# Designing a minibinder for a bacterial PIN domain-containing protein

Target sequence: MKALVDTNIIIDALTGREPFREAAEEIFMLAANQIEDLYITASSAIDIYYLIRKHLHDSEQAKNAISKLFELFYILDVTSEDCRQALLLDIKDYEDAVISCCASCNQMDYIVTRNIKDYNESKIKAVLPDEFIKFVSGEE

Starting binder sequence: MTKDEERRLGRNIFAAYLIAAFQNGMGFDDFVENMTEEQYEKVMKSAYKGLEFYKYFRKHKKENQ

Every structure and outcome here is a computed prediction, and none reflects a measured affinity.

## The helix 3 edge and helix 2

What happens when the binder receives Tyr56→Lys and Arg58→Val in helix 3?

Prediction: The effect is positive, and both mutations carry forward. Tyr56 only grazed target Ser137, and neither new residue holds a lasting contact. Binder Phe53 gains packing against target Val136, but the contacts offer little further explanation.

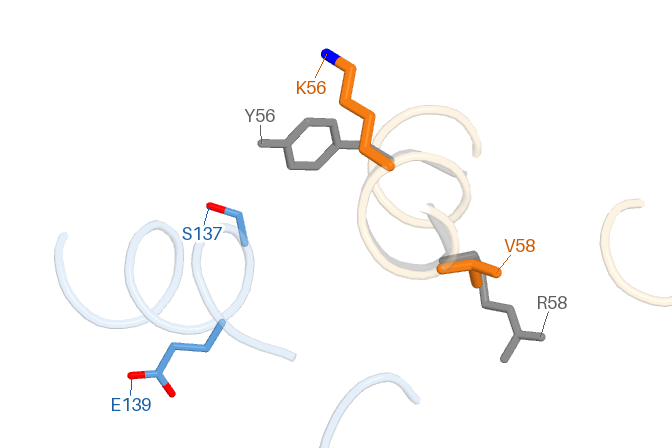
Tyr56→Lys and Arg58→Val with target Ser137 and Glu139, showing old side chains in gray, new ones in orange and target residues in blue. These views use one predicted model apiece and draw its polar contacts as dashes; some don't hold up in repeat predictions, and the text doesn't count them.

How does Phe28→Ala, in binder helix 2, compare with the best design so far?

Prediction: Its effect is negative. Alanine still meets target Lys68, but probably covers less of that long side chain than the ring did. Packing on target Leu69 and Val136 also disappears elsewhere.

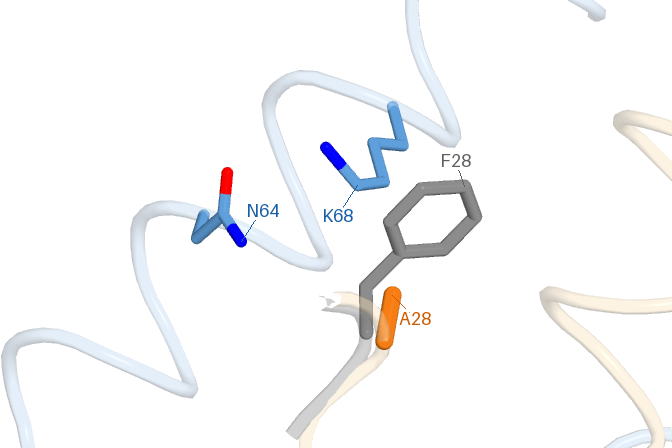
Binder Phe28→Ala with target Asn64 and Lys68.

## Helix 1 and binder position 57

What follows from Arg11→Ile with Gln65→Tyr?

Prediction: The effect is strongly negative. Arg11 hydrogen-bonded to the backbones of target Ala32 and Glu71, whereas isoleucine, lacking a polar tip, merely rests against Ala32. Binder position 65 has no stable contact either way, so the arginine's loss is the likelier cause.

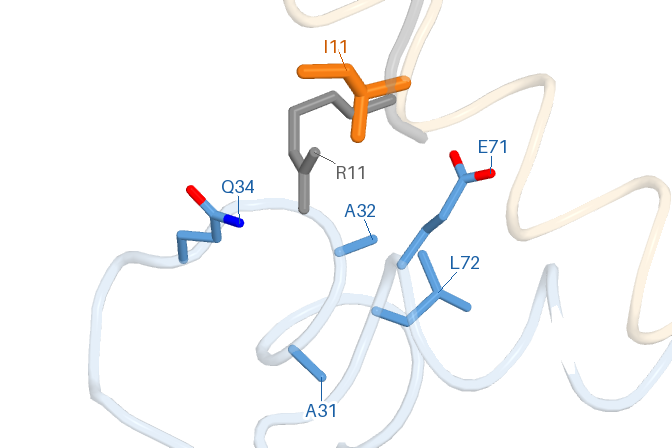
Arg11→Ile with target Ala32, Gln34 and Glu71.

What about Phe22→His and Gln23→Tyr, late in helix 1?

Prediction: Together they have a negative effect. Histidine adds hydrogen bonds but puts a polar ring against hydrophobic target Leu14 and Ile52. Tyrosine gives up glutamine's hydrogen bonds to target Glu25 and the Ala13 backbone. Either mutation could be responsible.

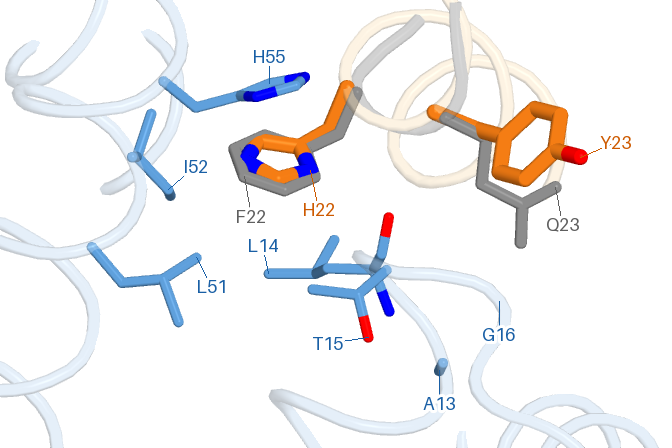
Phe22→His and Gln23→Tyr with target Ala13, Leu14, Ile52 and His55.

How does a candidate with Asp30→Gln and Phe57→Val fare?

Prediction: The effect is about neutral, and neither mutation is kept. Position 30, in helix 2, loses its hydrogen bond to target Gln61. Valine stays against target Ile35 while trading Val136 for Ser137, and a new salt bridge from binder Lys61 to target Glu36 may compensate.

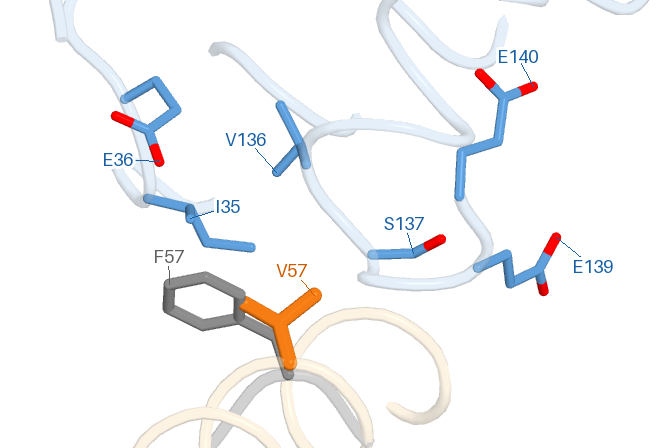
Phe57→Val with target Ile35, Glu36, Val136 and Ser137.

What if Arg11→Gln, Phe22→Thr, Asp29→Leu and Phe57→Arg arrive together?

Prediction: A negative effect results. Gln11 lacks arginine's bonds to the target backbone, Thr22 reaches only Leu14 of the target pocket the ring occupied, and Leu29 drops the hydrogen bond to target Asn64. A salt bridge from Arg57 to target Glu36 apparently cannot offset these losses.

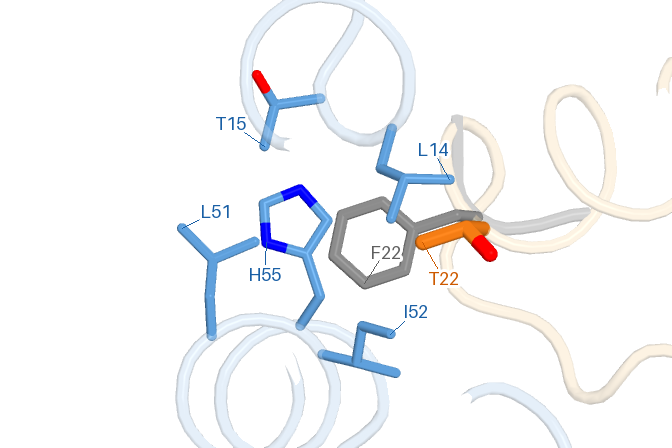
Phe22→Thr with target Leu14, Leu51, Ile52 and His55.

And the combination of Phe14→Ser, Phe22→Ser, Asp29→Leu and Gln65→Val?

Prediction: The effect is large and negative. Binder Phe14 lay against target Lys68, Glu71 and Leu72, a surface serine scarcely reaches. Ser22 bonds to the backbone of target Leu14 but leaves the rest of its pocket. Removing two large hydrophobic groups probably dominates, though no mutation is isolated.

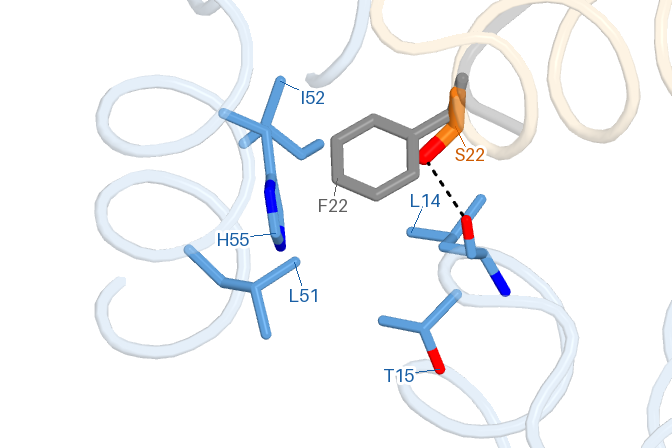
Phe22→Ser with target Leu14, Thr15, Ile52 and His55.

What does Phe57→Leu do alone?

Prediction: It is essentially neutral, so Phe57 stays. Leucine retains target Ile35 and Val136 and adds Ser137, while binder Phe53 loses all three. This hydrophobic patch seems not to require a ring at position 57.

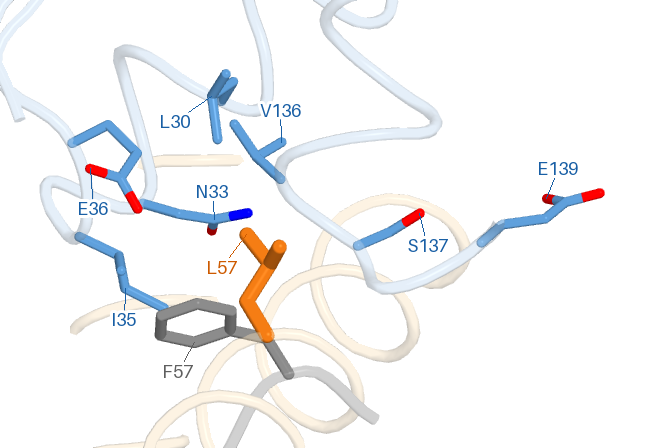
Phe57→Leu with target Ile35, Val136 and Ser137.

What does the same exchange, Phe22→Leu, do in helix 1?

Prediction: The effect is positive, and Leu22 joins the best design so far. Leucine keeps target Leu14 and Ile52, exchanges Thr15 and Leu51 for Leu56 and Ala65, and hydrogen-bonds through its backbone to His55. Binder Gln23 gains a backbone-to-backbone bond with target Leu14, suggesting that the branched side chain lets the helix settle more snugly.

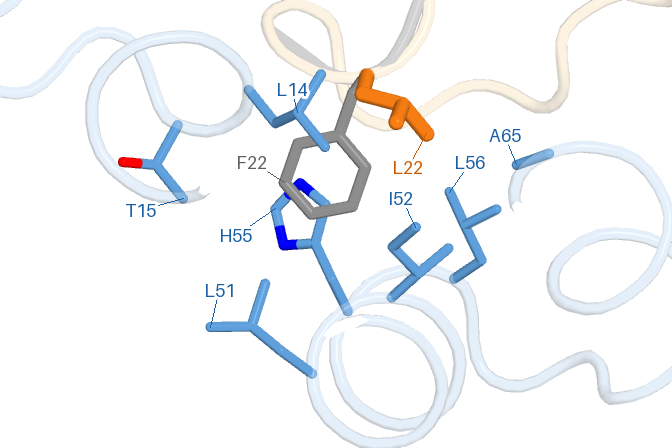
Phe22→Leu with target Leu14, Ile52, His55, Leu56 and Ala65.

## Around target Asn33 and Leu72

What comes of Tyr54→Ser in helix 3?

Prediction: This mutation has a negative effect. Tyrosine lay across target Asn33 and Ile35. Serine adds a hydrogen bond to Asn33 but no longer reaches Ile35, and binder Lys49 loses its salt bridge to target Glu22. The extra bond appears not to repay those losses.

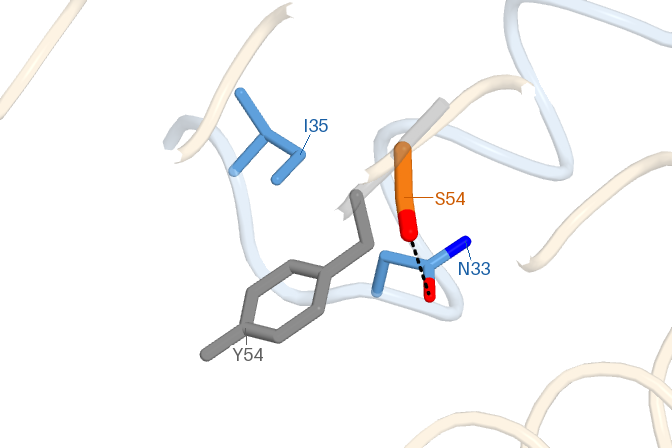
Tyr54→Ser with target Asn33 and Ile35.

How do Arg8→Met, Phe14→Glu, Leu18→Phe and Phe57→Met perform together?

Prediction: Their net effect is negative. Phe18 and Met57 touch more of the target than their predecessors, but Met8 forfeits hydrogen bonds to target Asn33 and Gln34. Glu14 replaces a well-packed ring with a negative charge beside target Glu71, a likely source of repulsion.

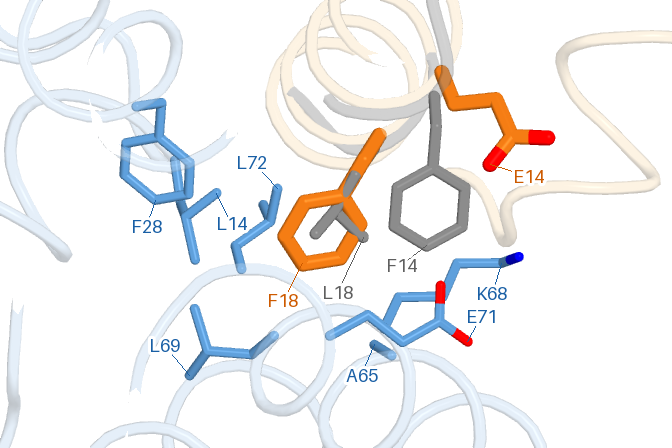
Leu18→Phe and Phe14→Glu with target Lys68, Leu69, Glu71 and Leu72.

What about Arg8→Val, Ala15→Gln, Tyr17→Thr and Phe57→Ile?

Prediction: The combined effect is positive, and all four carry forward. Gln15 keeps alanine's contacts with target Met29 and Leu72 and extends to target Phe28 and Ala32. Ile57 holds target Ile35 and Val136 and adds Ser137. Val8 rests on target Asn33 without arginine's hydrogen bonds, and position 17 remains off the interface. Broader packing may help, but no single mutation can be credited.

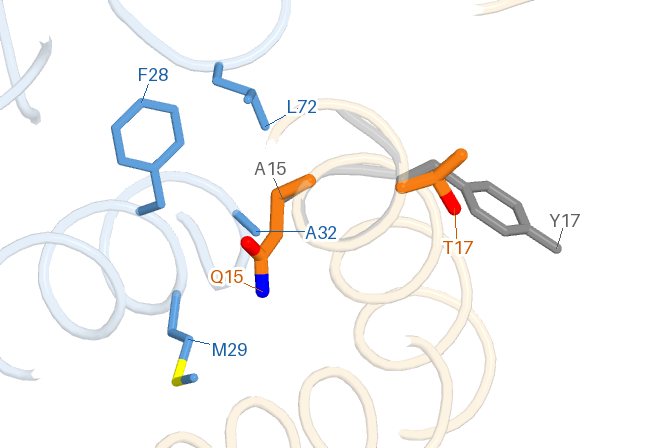
Ala15→Gln and Tyr17→Thr with target Phe28, Met29, Ala32 and Leu72.

## Target Phe28 and the flanking pockets

What happens with Ile19→Ser, Leu22→Met, Gly50→Ser and His60→Arg?

Prediction: A strongly negative effect follows. Ser19 gives up isoleucine's packing on target Ala13, Glu25 and Phe28. Met22 and Ser50 lose backbone hydrogen bonds to target His55 and Asn33, respectively, while Arg60 trades packing for a bond to the target's Ser137 backbone. Several losses probably add up.

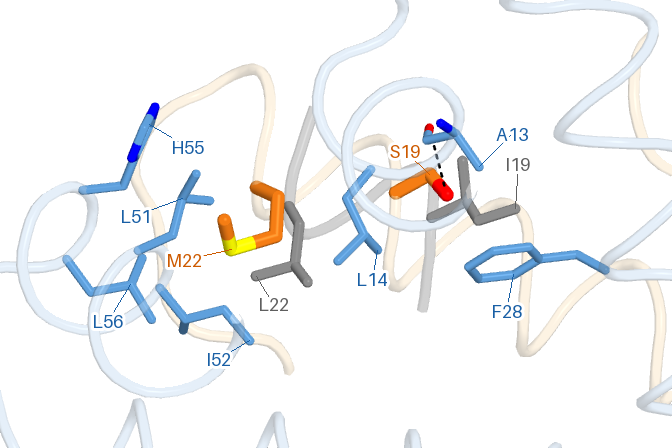
Leu22→Met and Ile19→Ser with target Ala13, Leu14, Phe28 and His55.

How does Ile19→Thr fare by itself?

Prediction: The effect is negative. Threonine is branched like isoleucine but shorter and more polar, and it keeps target Phe28 while losing Ala13 and Glu25. The site appears to favor the longer hydrocarbon side chain.

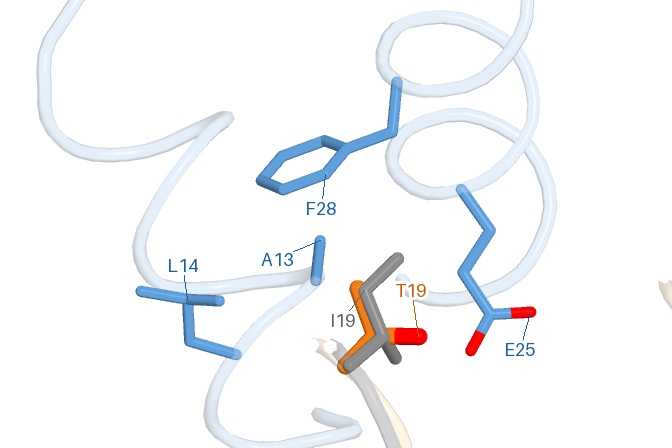
Ile19→Thr with target Ala13, Glu25 and Phe28.

What results from Val8→Thr, Phe14→Lys, Leu22→Phe and Met26→Ile?

Prediction: For this candidate the effect is negative. Lys14 forms a salt bridge with target Glu71 but abandons Lys68 and Leu72, and Phe22 undoes an earlier favorable mutation. Contacts at binder positions 8 and 26 change little, making the other two the likelier causes.

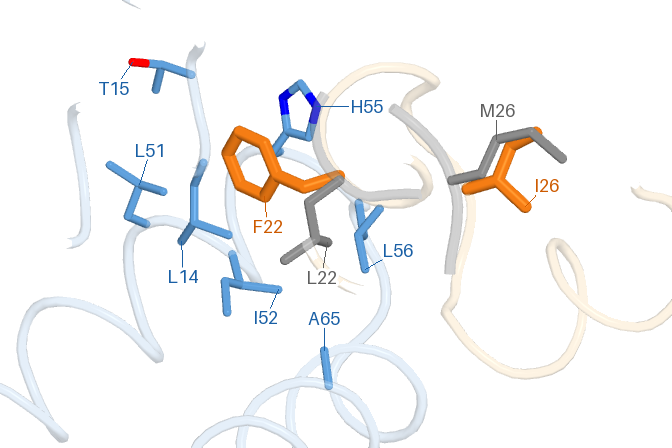
Leu22→Phe and Met26→Ile with target Leu14, Ile52, His55 and Leu56.

What if Phe14→Leu accompanies Gln15→Ala?

Prediction: There is no clear effect, and the best design so far stands. Leucine meets target Lys68, Glu71 and Leu72 as the ring did. Alanine loses target Phe28 and Ala32, so glutamine's extra reach seems dispensable, at least in this pairing.

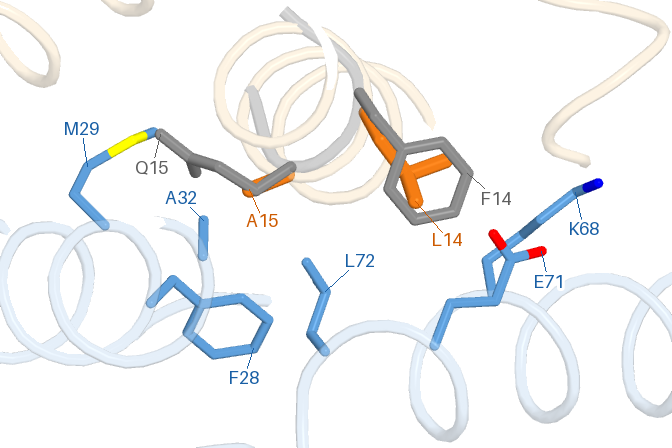
Gln15→Ala and Phe14→Leu with target Phe28, Ala32, Lys68 and Leu72.

## Along target Met29 to Ile35

How do Arg11→Val, Tyr54→Phe, Lys56→His and Ile57→Tyr compare?

Prediction: Their effect is strongly negative. Val11 cannot make arginine's bonds to the target backbone, Phe54 only brushes target Asn33, His56 loses a salt bridge that Lys56 now makes with target Glu139, and Tyr57 retains only target Ile35. Each candidate lacking Arg11 fares worse, although each carries other mutations too.

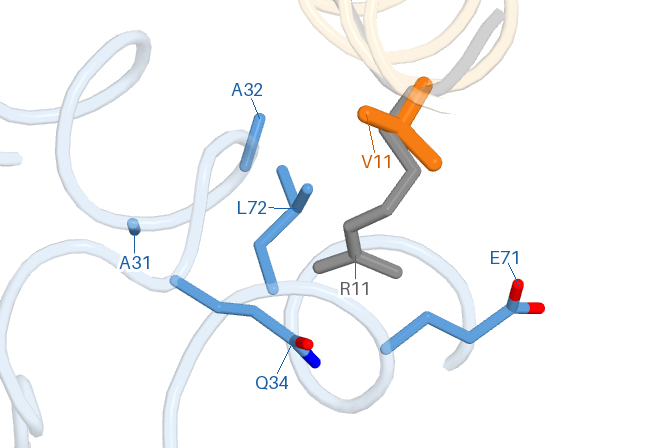
Arg11→Val with target Ala32, Gln34 and Glu71.

What does Gly50→Ser do on its own?

Prediction: It has a negative effect. Glycine's backbone hydrogen bond to target Asn33 disappears, and serine leans on target Met29, which binder Gln15 and Lys49 stop touching. Even a small side chain seems to crowd this close approach.

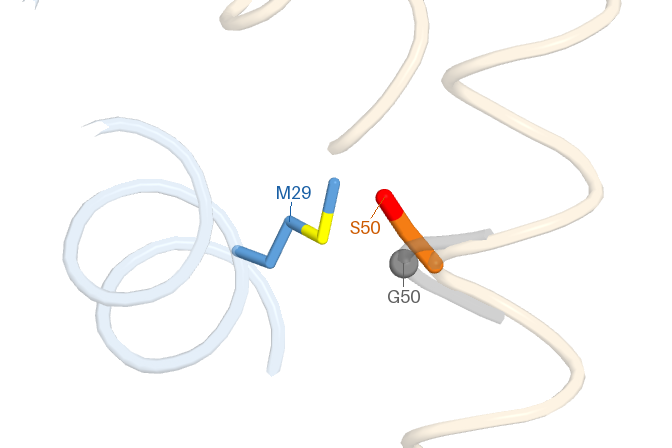
Gly50→Ser with target Met29.

## The whole interface

The best design overall combines Arg8→Val, Ala15→Gln, Tyr17→Thr, Phe22→Leu, Tyr56→Lys, Phe57→Ile and Arg58→Val. Relative to the start, the predicted effect is strongly positive, and the interface is modelled with confidence.

Final binder sequence: MTKDEERVLGRNIFQATLIAALQNGMGFDDFVENMTEEQYEKVMKSAYKGLEFYKKIVKHKKENQ

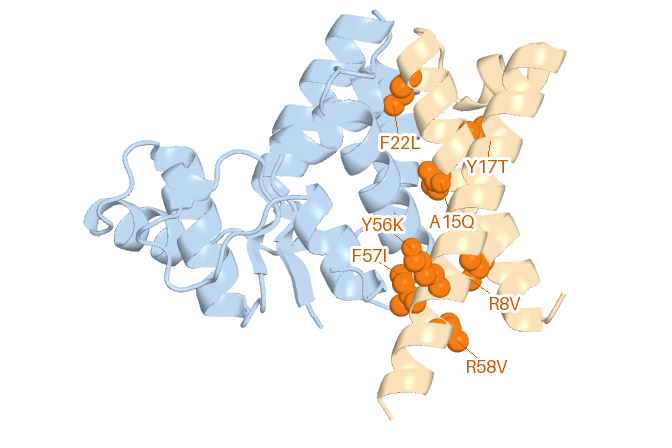
The final complex, with the target in pale blue, the binder in pale orange and side chains that differ from the start as orange spheres.

Against this target, the predictions favor a hydrophobic stripe along binder helix 1: phenylalanine or perhaps leucine at 14, isoleucine at 19, and leucine at 22 in the pocket around target Leu14 and Ile52. Binder Arg11 and Gln23 appear to anchor that stripe through hydrogen bonds to the target backbone, though neither is tested alone. Elsewhere in the binder, the predictions favor the bulk of Phe28 and Tyr54, glycine at 50, and a hydrophobic residue at 57, where several shapes are tolerated.

They argue against small or polar side chains in the hydrophobic stripe, a charge of either sign at position 14, crowding at position 50, and giving up broad packing for an extra hydrogen bond or salt bridge.